# Side-chain changes at a minibinder interface with a chemotaxis protein

The target was a methyl-accepting chemotaxis protein from Enterobacteriaceae.

Target sequence: KIADIISVIDGIAFQTNILALNAAVEAARAGEQGRGFAVVAGEVRNLAQRSAQAAREIKTLIEDSVGKVDVGSTLVESAGETMAEIVRA

Starting minibinder: SSIVEDIELIIKKSSEIIKEIEEIIKIGDKLFGDEDEGGIATRWKNIKKDAKKLKKSFKKLIKLVKNQ

Modelled complex:
């Protein structure tokens, strides 16, 4: 369950990063009219990247806890495979 | 114990992200919520939808971790 939600966070962060990047590019093409929006879109992109990093750090914390209990390593591996698939596509 | 510390850190990191999402949504709504010149309000609405999905997912993560 926790590994599933980490995978969902990674997927949404990837989507948000792409959407925010596209929005920032469109805003830059609008020139001065789009400048304020480009800044906020950039902030959302930074947020998406930080969310993905937080998910990876949380995954590591979960792996540390599972190592002490010796359960659930398959779920963490599944989340990693989904992320690798997204990155390569 | 280290398990309790790990759970607390997960909650702290998730809560910080949720707070940042809420702050960015507030700023964007104030600046772009009523403007549709050049489609800015529509573009903001789409970005906000994804940011809300991120917030919801981190809130769900906190609930799952607290149930352990």
């Amino acid at each position: 369950k926790i590994a599933d939600i980490i995978s969902v966070i990674d997927g949404i962060a990837f989507q948000t990063n792409i959407l925010a990047l596209n929005a920032a590019v469109e805003a830059a093409r609008a020139g001065e009219q789009g400048r304020g929006f480009a800044v906020v879109a950039g902030e959302v992109r930074n947020l998406a990247q930080r969310s993905a990093q937080a998910a990876r750090e949380i995954k590591t914390l979960i792996e540390d806890s599972v190592g002490k209990v010796d359960v659930g390593s398959t779920l963490v591996e599944s989340a990693g495979e989904t992320m690798a698939e997204i990155v390569r596509a | 114990s280290s398990i309790v510390e790990d759970i607390e850190l997960i909650i702290k990191k998730s809560s910080e992200i949720i707070k940042e999402i809420e702050e960015i949504i507030k700023i964007g709504d104030k600046l772009f919520g009523d403007e549709d010149e050049g489609g800015i309000a529509t573009r903001w609405k789409n970005i906000k939808k994804d940011a809300k999905k991120l917030k919801k997912s981190f809130k769900k993560l906190i609930k799952l971790v607290k149930n352990q």

All structures and outcomes described here were computed, and none was measured.

## The two helices and their connecting loop

The first variant changed aspartate 50 to serine in the binder's second helix, and predicted affinity rose. Asp50 had rested against target Thr16; Ser50 kept that contact and added a hydrogen bond to it. A small, neutral hydroxyl probably suited the threonine better than a carboxylate, which is costly to shield from water. This variant became the working design.

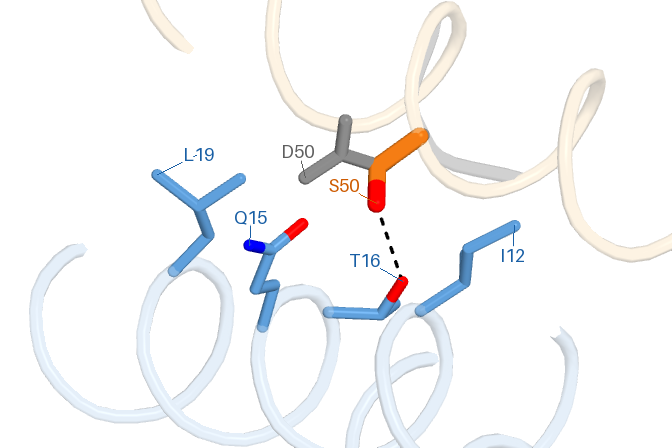
Aspartate 50 to serine near target Thr16 and Leu19, with the old side chain in gray, the new one in orange and target residues in blue. The close-ups each come from a single predicted structure, whose polar contacts are dashed; some don't hold up in repeat predictions, and the text doesn't count them.

Changing aspartate 6 to tyrosine in the first helix, together with lysine 60 to tyrosine in the second, made computed binding go down. Tyr6 lay against target Leu61, Asp64 and Ser65, removing a negative charge near Asp64 but giving up the hydrogen bond to Ser65. Tyr60 met target Ile5 as the lysine had, while binder Leu64 lost target Lys1. The missing hydrogen bond may have mattered, although the changes were not separated. Neither was kept.

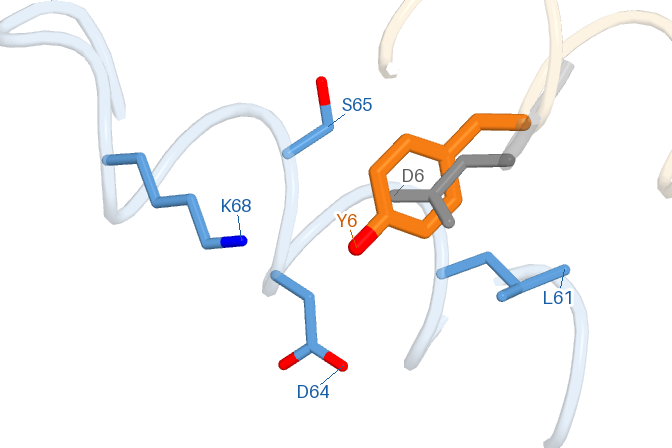
Aspartate 6 to tyrosine beside target Leu61, Asp64 and Ser65.

Serine 57 to arginine, in the second helix, left predicted affinity about the same. The longer side chain reached target Val8 as well as Ile9, but binder Leu61 lost its own contact with Ile9. Gains and losses may have cancelled, and Ser57 stayed.

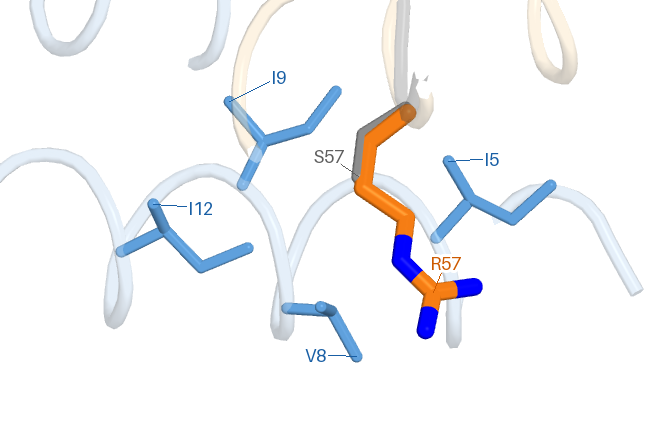
Serine 57 to arginine near target Val8 and Ile9.

A variant combining glutamate 16 to aspartate in the first helix with glycine 38 to phenylalanine in the loop came out ahead in the prediction. Neither acid at position 16 made lasting contact with the target. Phe38 met target Gln33, which the glycine had not, and binder Phe32 gained target Gly36. Replacing a flexible glycine may have steadied the loop, but the gain could not be assigned to either change alone. Both entered the working design.

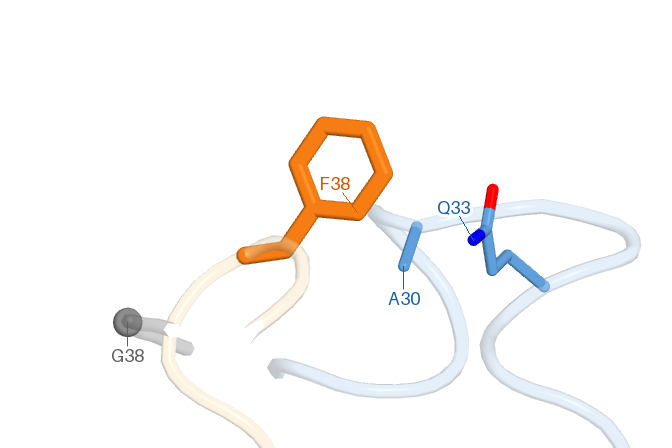
Glycine 38 to phenylalanine near target Ala30 and Gln33, with the old binder laid onto the new pose.

Computed binding held steady with leucine 9 to arginine in the first helix and asparagine 46 to serine in the second. Arg9 preserved the contact with target Leu61, presumably through its hydrocarbon stem, and both residues at position 46 only grazed target Leu19. The pair was not adopted.

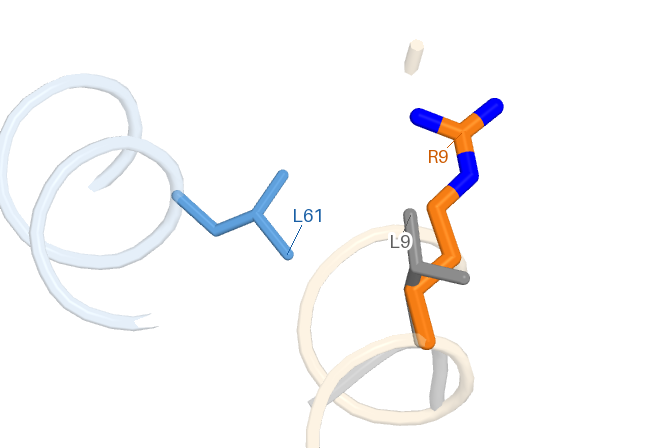
Leucine 9 to arginine beside target Leu61.

## Polar contacts and the helix ends

When the working design was changed from serine 50 to aspartate, predicted affinity fell. The restored aspartate still touched target Thr16 but made no hydrogen bond to it. This reversal supported the inference that the hydroxyl's bond was useful, and Ser50 was retained.

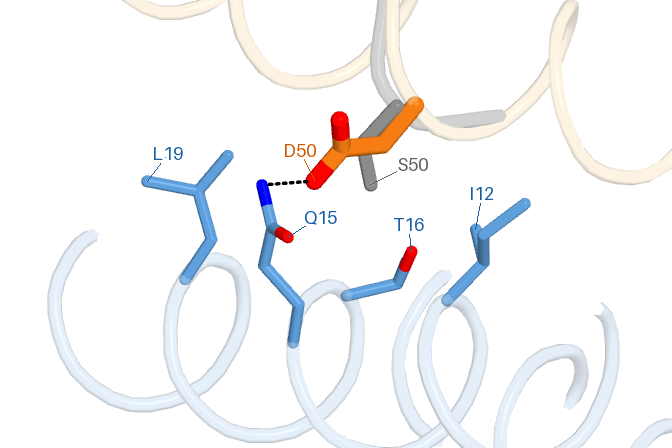
Serine 50 to aspartate near target Gln15, Thr16 and Leu19.

Leucine 64 to methionine, near the end of the second helix, made no appreciable difference to predicted affinity. Met64 covered target Ile2 and Ile5, as leucine had, and also reached target Lys1. Either nonpolar side chain appeared adequate for this patch, and Leu64 remained.

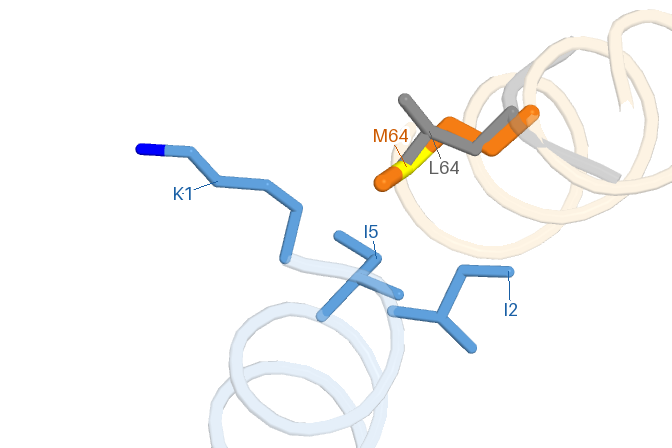
Leucine 64 to methionine beside target Lys1, Ile2 and Ile5.

With aspartate 6 to asparagine, the design was expected to be a stronger binder. Asn6 kept the hydrogen bond to target Ser65 and added bonds to target Asp64 and the backbone of target Leu61, against which it also rested. Nearby, binder Ile3 gained contact with Ser65. An amide can donate hydrogen bonds where a carboxylate only accepts them, and it is not repelled by a neighbouring acid, which plausibly explained the gain. Asn6 was carried forward.

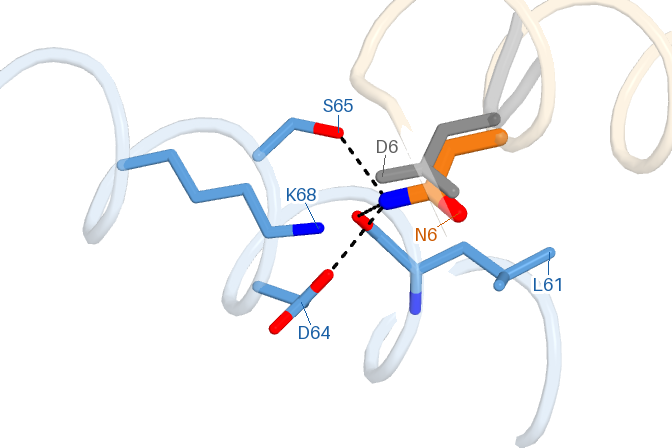
Aspartate 6 to asparagine among target Leu61, Asp64, Ser65 and Lys68.

## Along the helical faces

Serine 14 to phenylalanine in the first helix, paired with tryptophan 44 to methionine in the second, made predicted affinity fall steeply. Beforehand, Ser14 had just brushed target Ile58, and Trp44 had leaned on target Phe37. The variant could not be placed reliably on the target, so its contacts offered no explanation. Crowding at position 14 and loss of aromatic packing at position 44 were both possible causes. The pair was discarded.

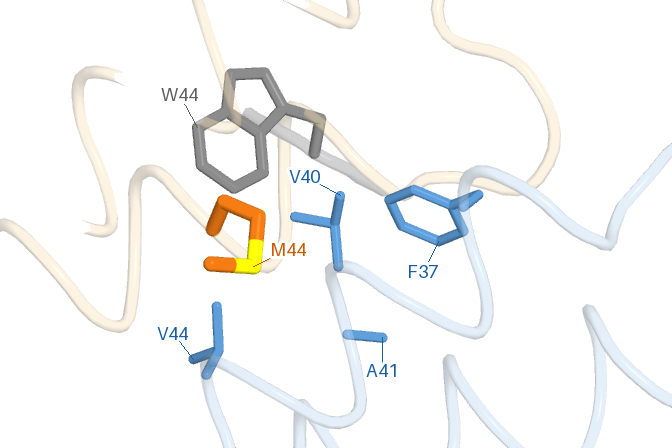
Tryptophan 44 to methionine near target Phe37 and Val40, with the variant laid onto the earlier design's pose.

Lysine 13 to histidine, in the first helix, came out behind in the prediction. Lys13 had stretched along target Glu57, Ile58 and Leu61 and formed a salt bridge with Glu57, whereas His13 scarcely reached Glu57 and Ile58. Shorter and mostly uncharged, histidine probably replaced neither the stem nor the charge of lysine. Lys13 was kept.

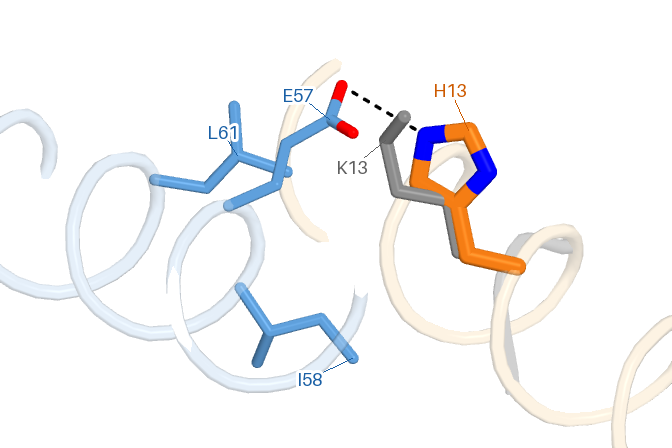
Lysine 13 to histidine facing target Glu57, Ile58 and Leu61.

Further along that helix, glutamate 20 to aspartate left computed binding essentially level. The shorter acid lost contact with target Leu47 but maintained the salt bridge to target Arg50, suggesting that length mattered little while the charges remained paired. The working design retained Glu20.

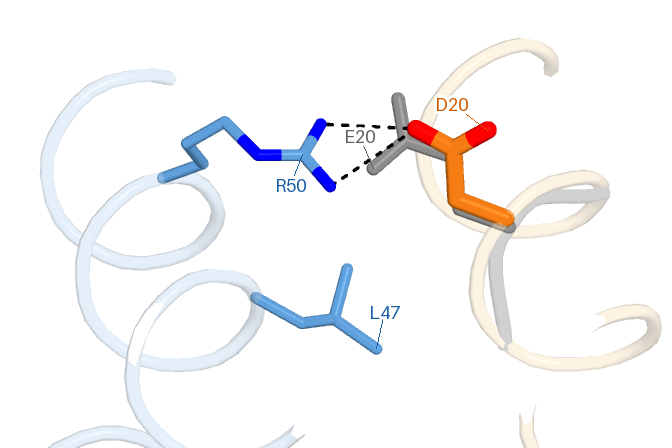
Glutamate 20 to aspartate near target Leu47 and Arg50.

Phenylalanine 58 to leucine, in the second helix, caused a large decrease in predicted affinity. The ring had spanned target Ile9 and Ser51, but leucine reached only Ile9. The first helix was affected too: binder Lys13 lost its packing against target Ile58 and Leu61, and binder Ile17 lost target Arg50. The ring seemed to fill a space that helped seat both helices, and it stayed.

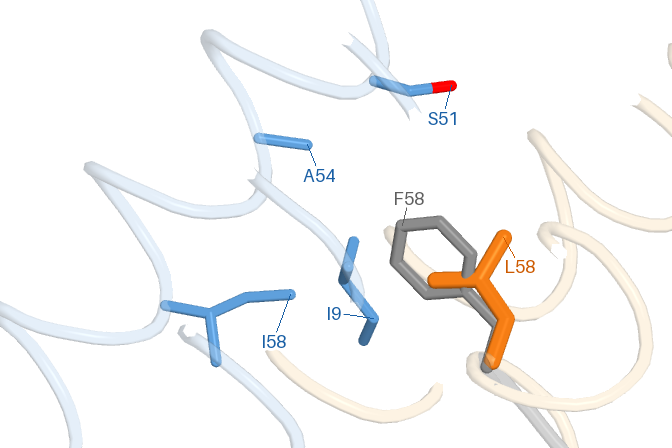
Phenylalanine 58 to leucine among target Ile9, Ser51, Ala54 and Ile58.

After alanine 51 to leucine, also in the second helix, predicted affinity increased. Ala51 had made only a glancing contact with target Thr16, while Leu51 settled against target Val44. The larger nonpolar side chain probably filled spare room, outweighing the contacts lost between binder Leu54 and target Ala13 and between binder Leu61 and target Ile6. Leu51 joined the working design.

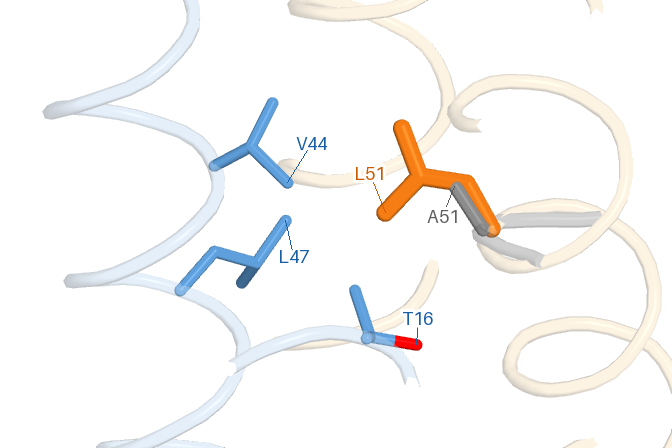
Alanine 51 to leucine near target Thr16, Val44 and Leu47.

## The loop edge and the nonpolar contacts

Leucine 9 to isoleucine with phenylalanine 38 to valine gave about the same computed binding. Ile9 still met target Leu61. In the loop, Phe38 had by now covered target Ala30 and Gln33, whereas Val38 only skimmed Gln33, so the ring's contacts appeared dispensable. Neither change was carried forward.

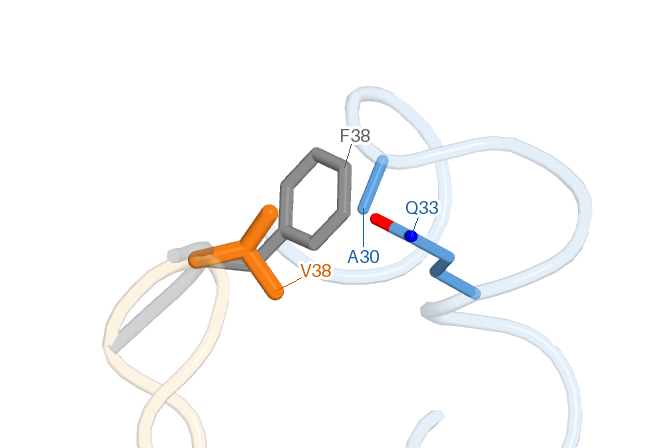
Phenylalanine 38 to valine beside target Ala30 and Gln33.

The variant carrying leucine 54 to arginine, in the second helix, was expected to be a much weaker binder. Leu54 had nestled among target Ile9, Ile12 and Ser51. Arginine still touched Ile12 and formed hydrogen bonds to target Ser51 and the backbone of target Ile12 and Gln15, but it lost Ile9. Binder Ser50 also lost its bond to target Thr16, and binder Lys53 its contact with Ile12. Burying a charge and disturbing its neighbours probably cost more than the new bonds returned. Leu54 was retained.

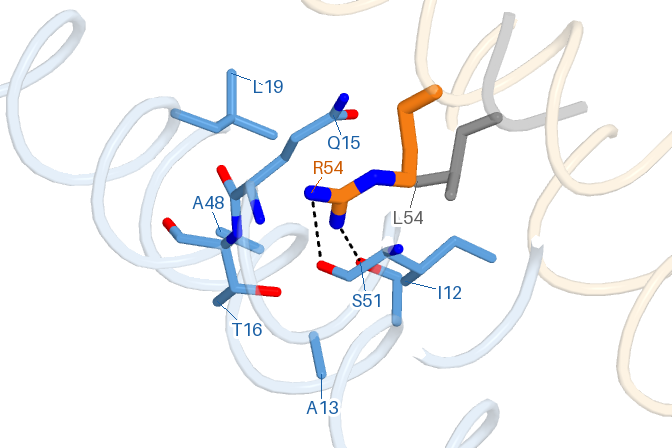
Leucine 54 to arginine among target Ile12, Gln15, Thr16 and Ser51.

Isoleucine 17 to leucine, in the first helix, hardly moved predicted affinity. Close contacts with target Leu47, Arg50, Ser51 and Ala54 became marginal, while binder Ile10 gained target Ile62 and binder Leu61 gained target Ile9. These shifts may have offset one another, and Ile17 remained.

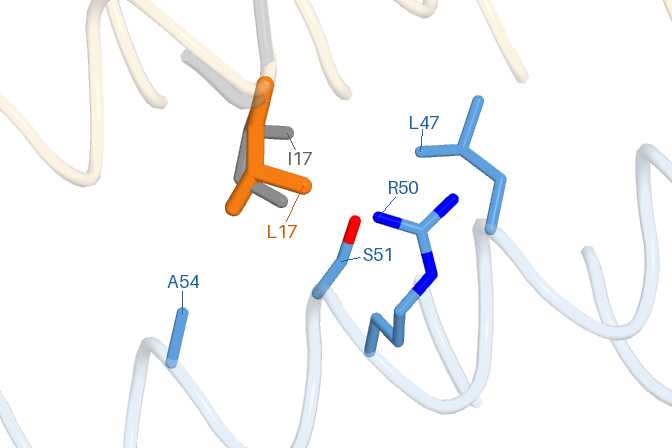
Isoleucine 17 to leucine facing target Leu47, Arg50, Ser51 and Ala54.

Pairing leucine 9 to isoleucine with phenylalanine 38 to lysine produced a variant that came out level in the prediction. Ile9 again preserved contact with target Leu61, while Lys38 lost target Ala30 and only brushed Gln33. This loop position apparently tolerated a charge, perhaps because it was open to water. The working design was unchanged.

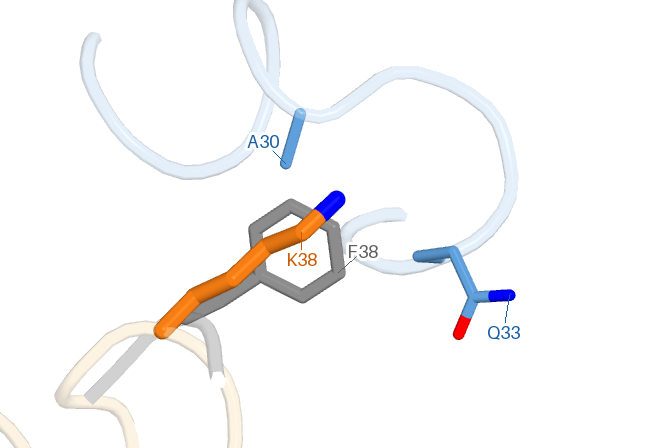
Phenylalanine 38 to lysine beside target Ala30 and Gln33.

Phenylalanine 32 to leucine at the end of the first helix, together with phenylalanine 38 to tryptophan, left computed binding much as it was. Phe32 had covered target Gly36, Phe37 and Val40, yet neither new residue held a steady contact with the target. Binder Trp44 gained Val40, but the contacts did not fully explain why the losses cost so little. Both phenylalanines stayed.

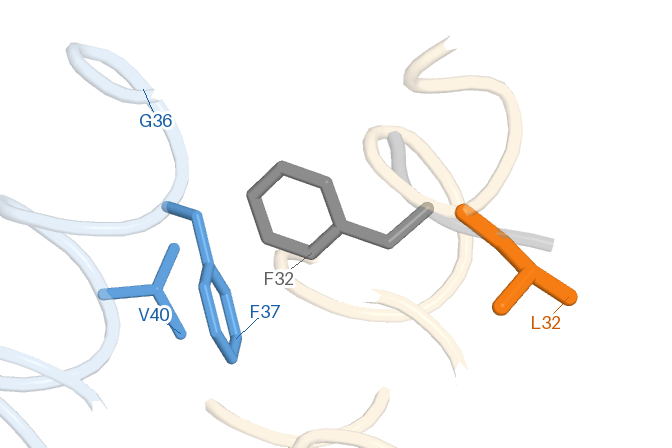
Phenylalanine 32 to leucine near target Gly36, Phe37 and Val40.

With lysine 60 to valine, in the second helix, predicted affinity was effectively unchanged. Both side chains lay against target Ile5, suggesting that this contact relied on hydrocarbon surface more than charge. Target Ile9 exchanged its contact with binder Leu54 for one with binder Leu61. Lys60 was kept.

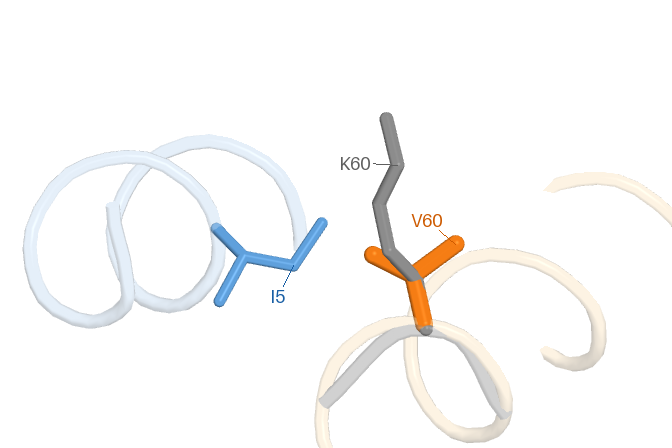
Lysine 60 to valine beside target Ile5.

## The interface as a whole

The best design carried aspartate 6 to asparagine, glutamate 16 to aspartate, glycine 38 to phenylalanine, aspartate 50 to serine and alanine 51 to leucine. It was expected to be a far stronger binder than the starting design, and its interface was modelled with confidence.

Final sequence: SSIVENIELIIKKSSDIIKEIEEIIKIGDKLFGDEDEFGIATRWKNIKKSLKKLKKSFKKLIKLVKNQ

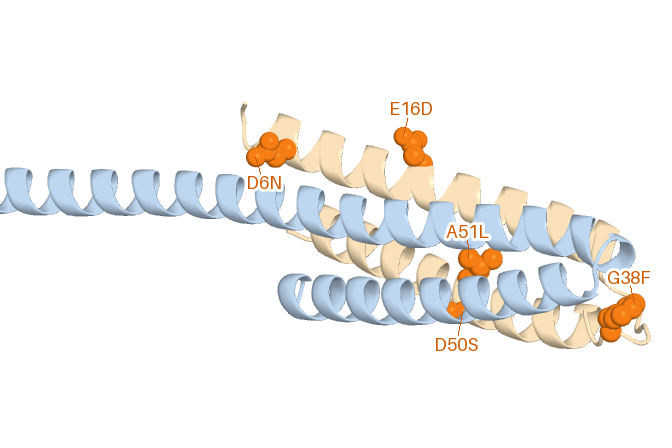
The whole final complex, with the target in pale blue, the binder in pale orange and side chains that differ from the start as orange spheres.

The predictions favored a well-filled nonpolar core on the binder's second helix: Leu51 against target Val44, Leu54 against target Ile9 and Ile12, and the ring of Phe58 spanning target Ile9 and Ser51. Around that core they favored neutral hydrogen-bonding side chains, with binder Asn6 at target Asp64 and Ser65 and binder Ser50 at target Thr16. A long, positive side chain at position 13 suited target Glu57, and either acid at position 20 paired with target Arg50. Binder positions 9, 17, 32, 57, 60 and 64 accepted at least some substitution, as did loop position 38, where several residues served about as well as phenylalanine.

The predictions disfavored aspartate at binder positions 6 and 50, histidine at 13, arginine at 54 and the smaller leucine at 58. They also disfavored tyrosines at 6 and 60 together, and phenylalanine at 14 combined with methionine at 44. Among single changes, the largest predicted losses came from putting a charge into the core or taking aromatic bulk out of it.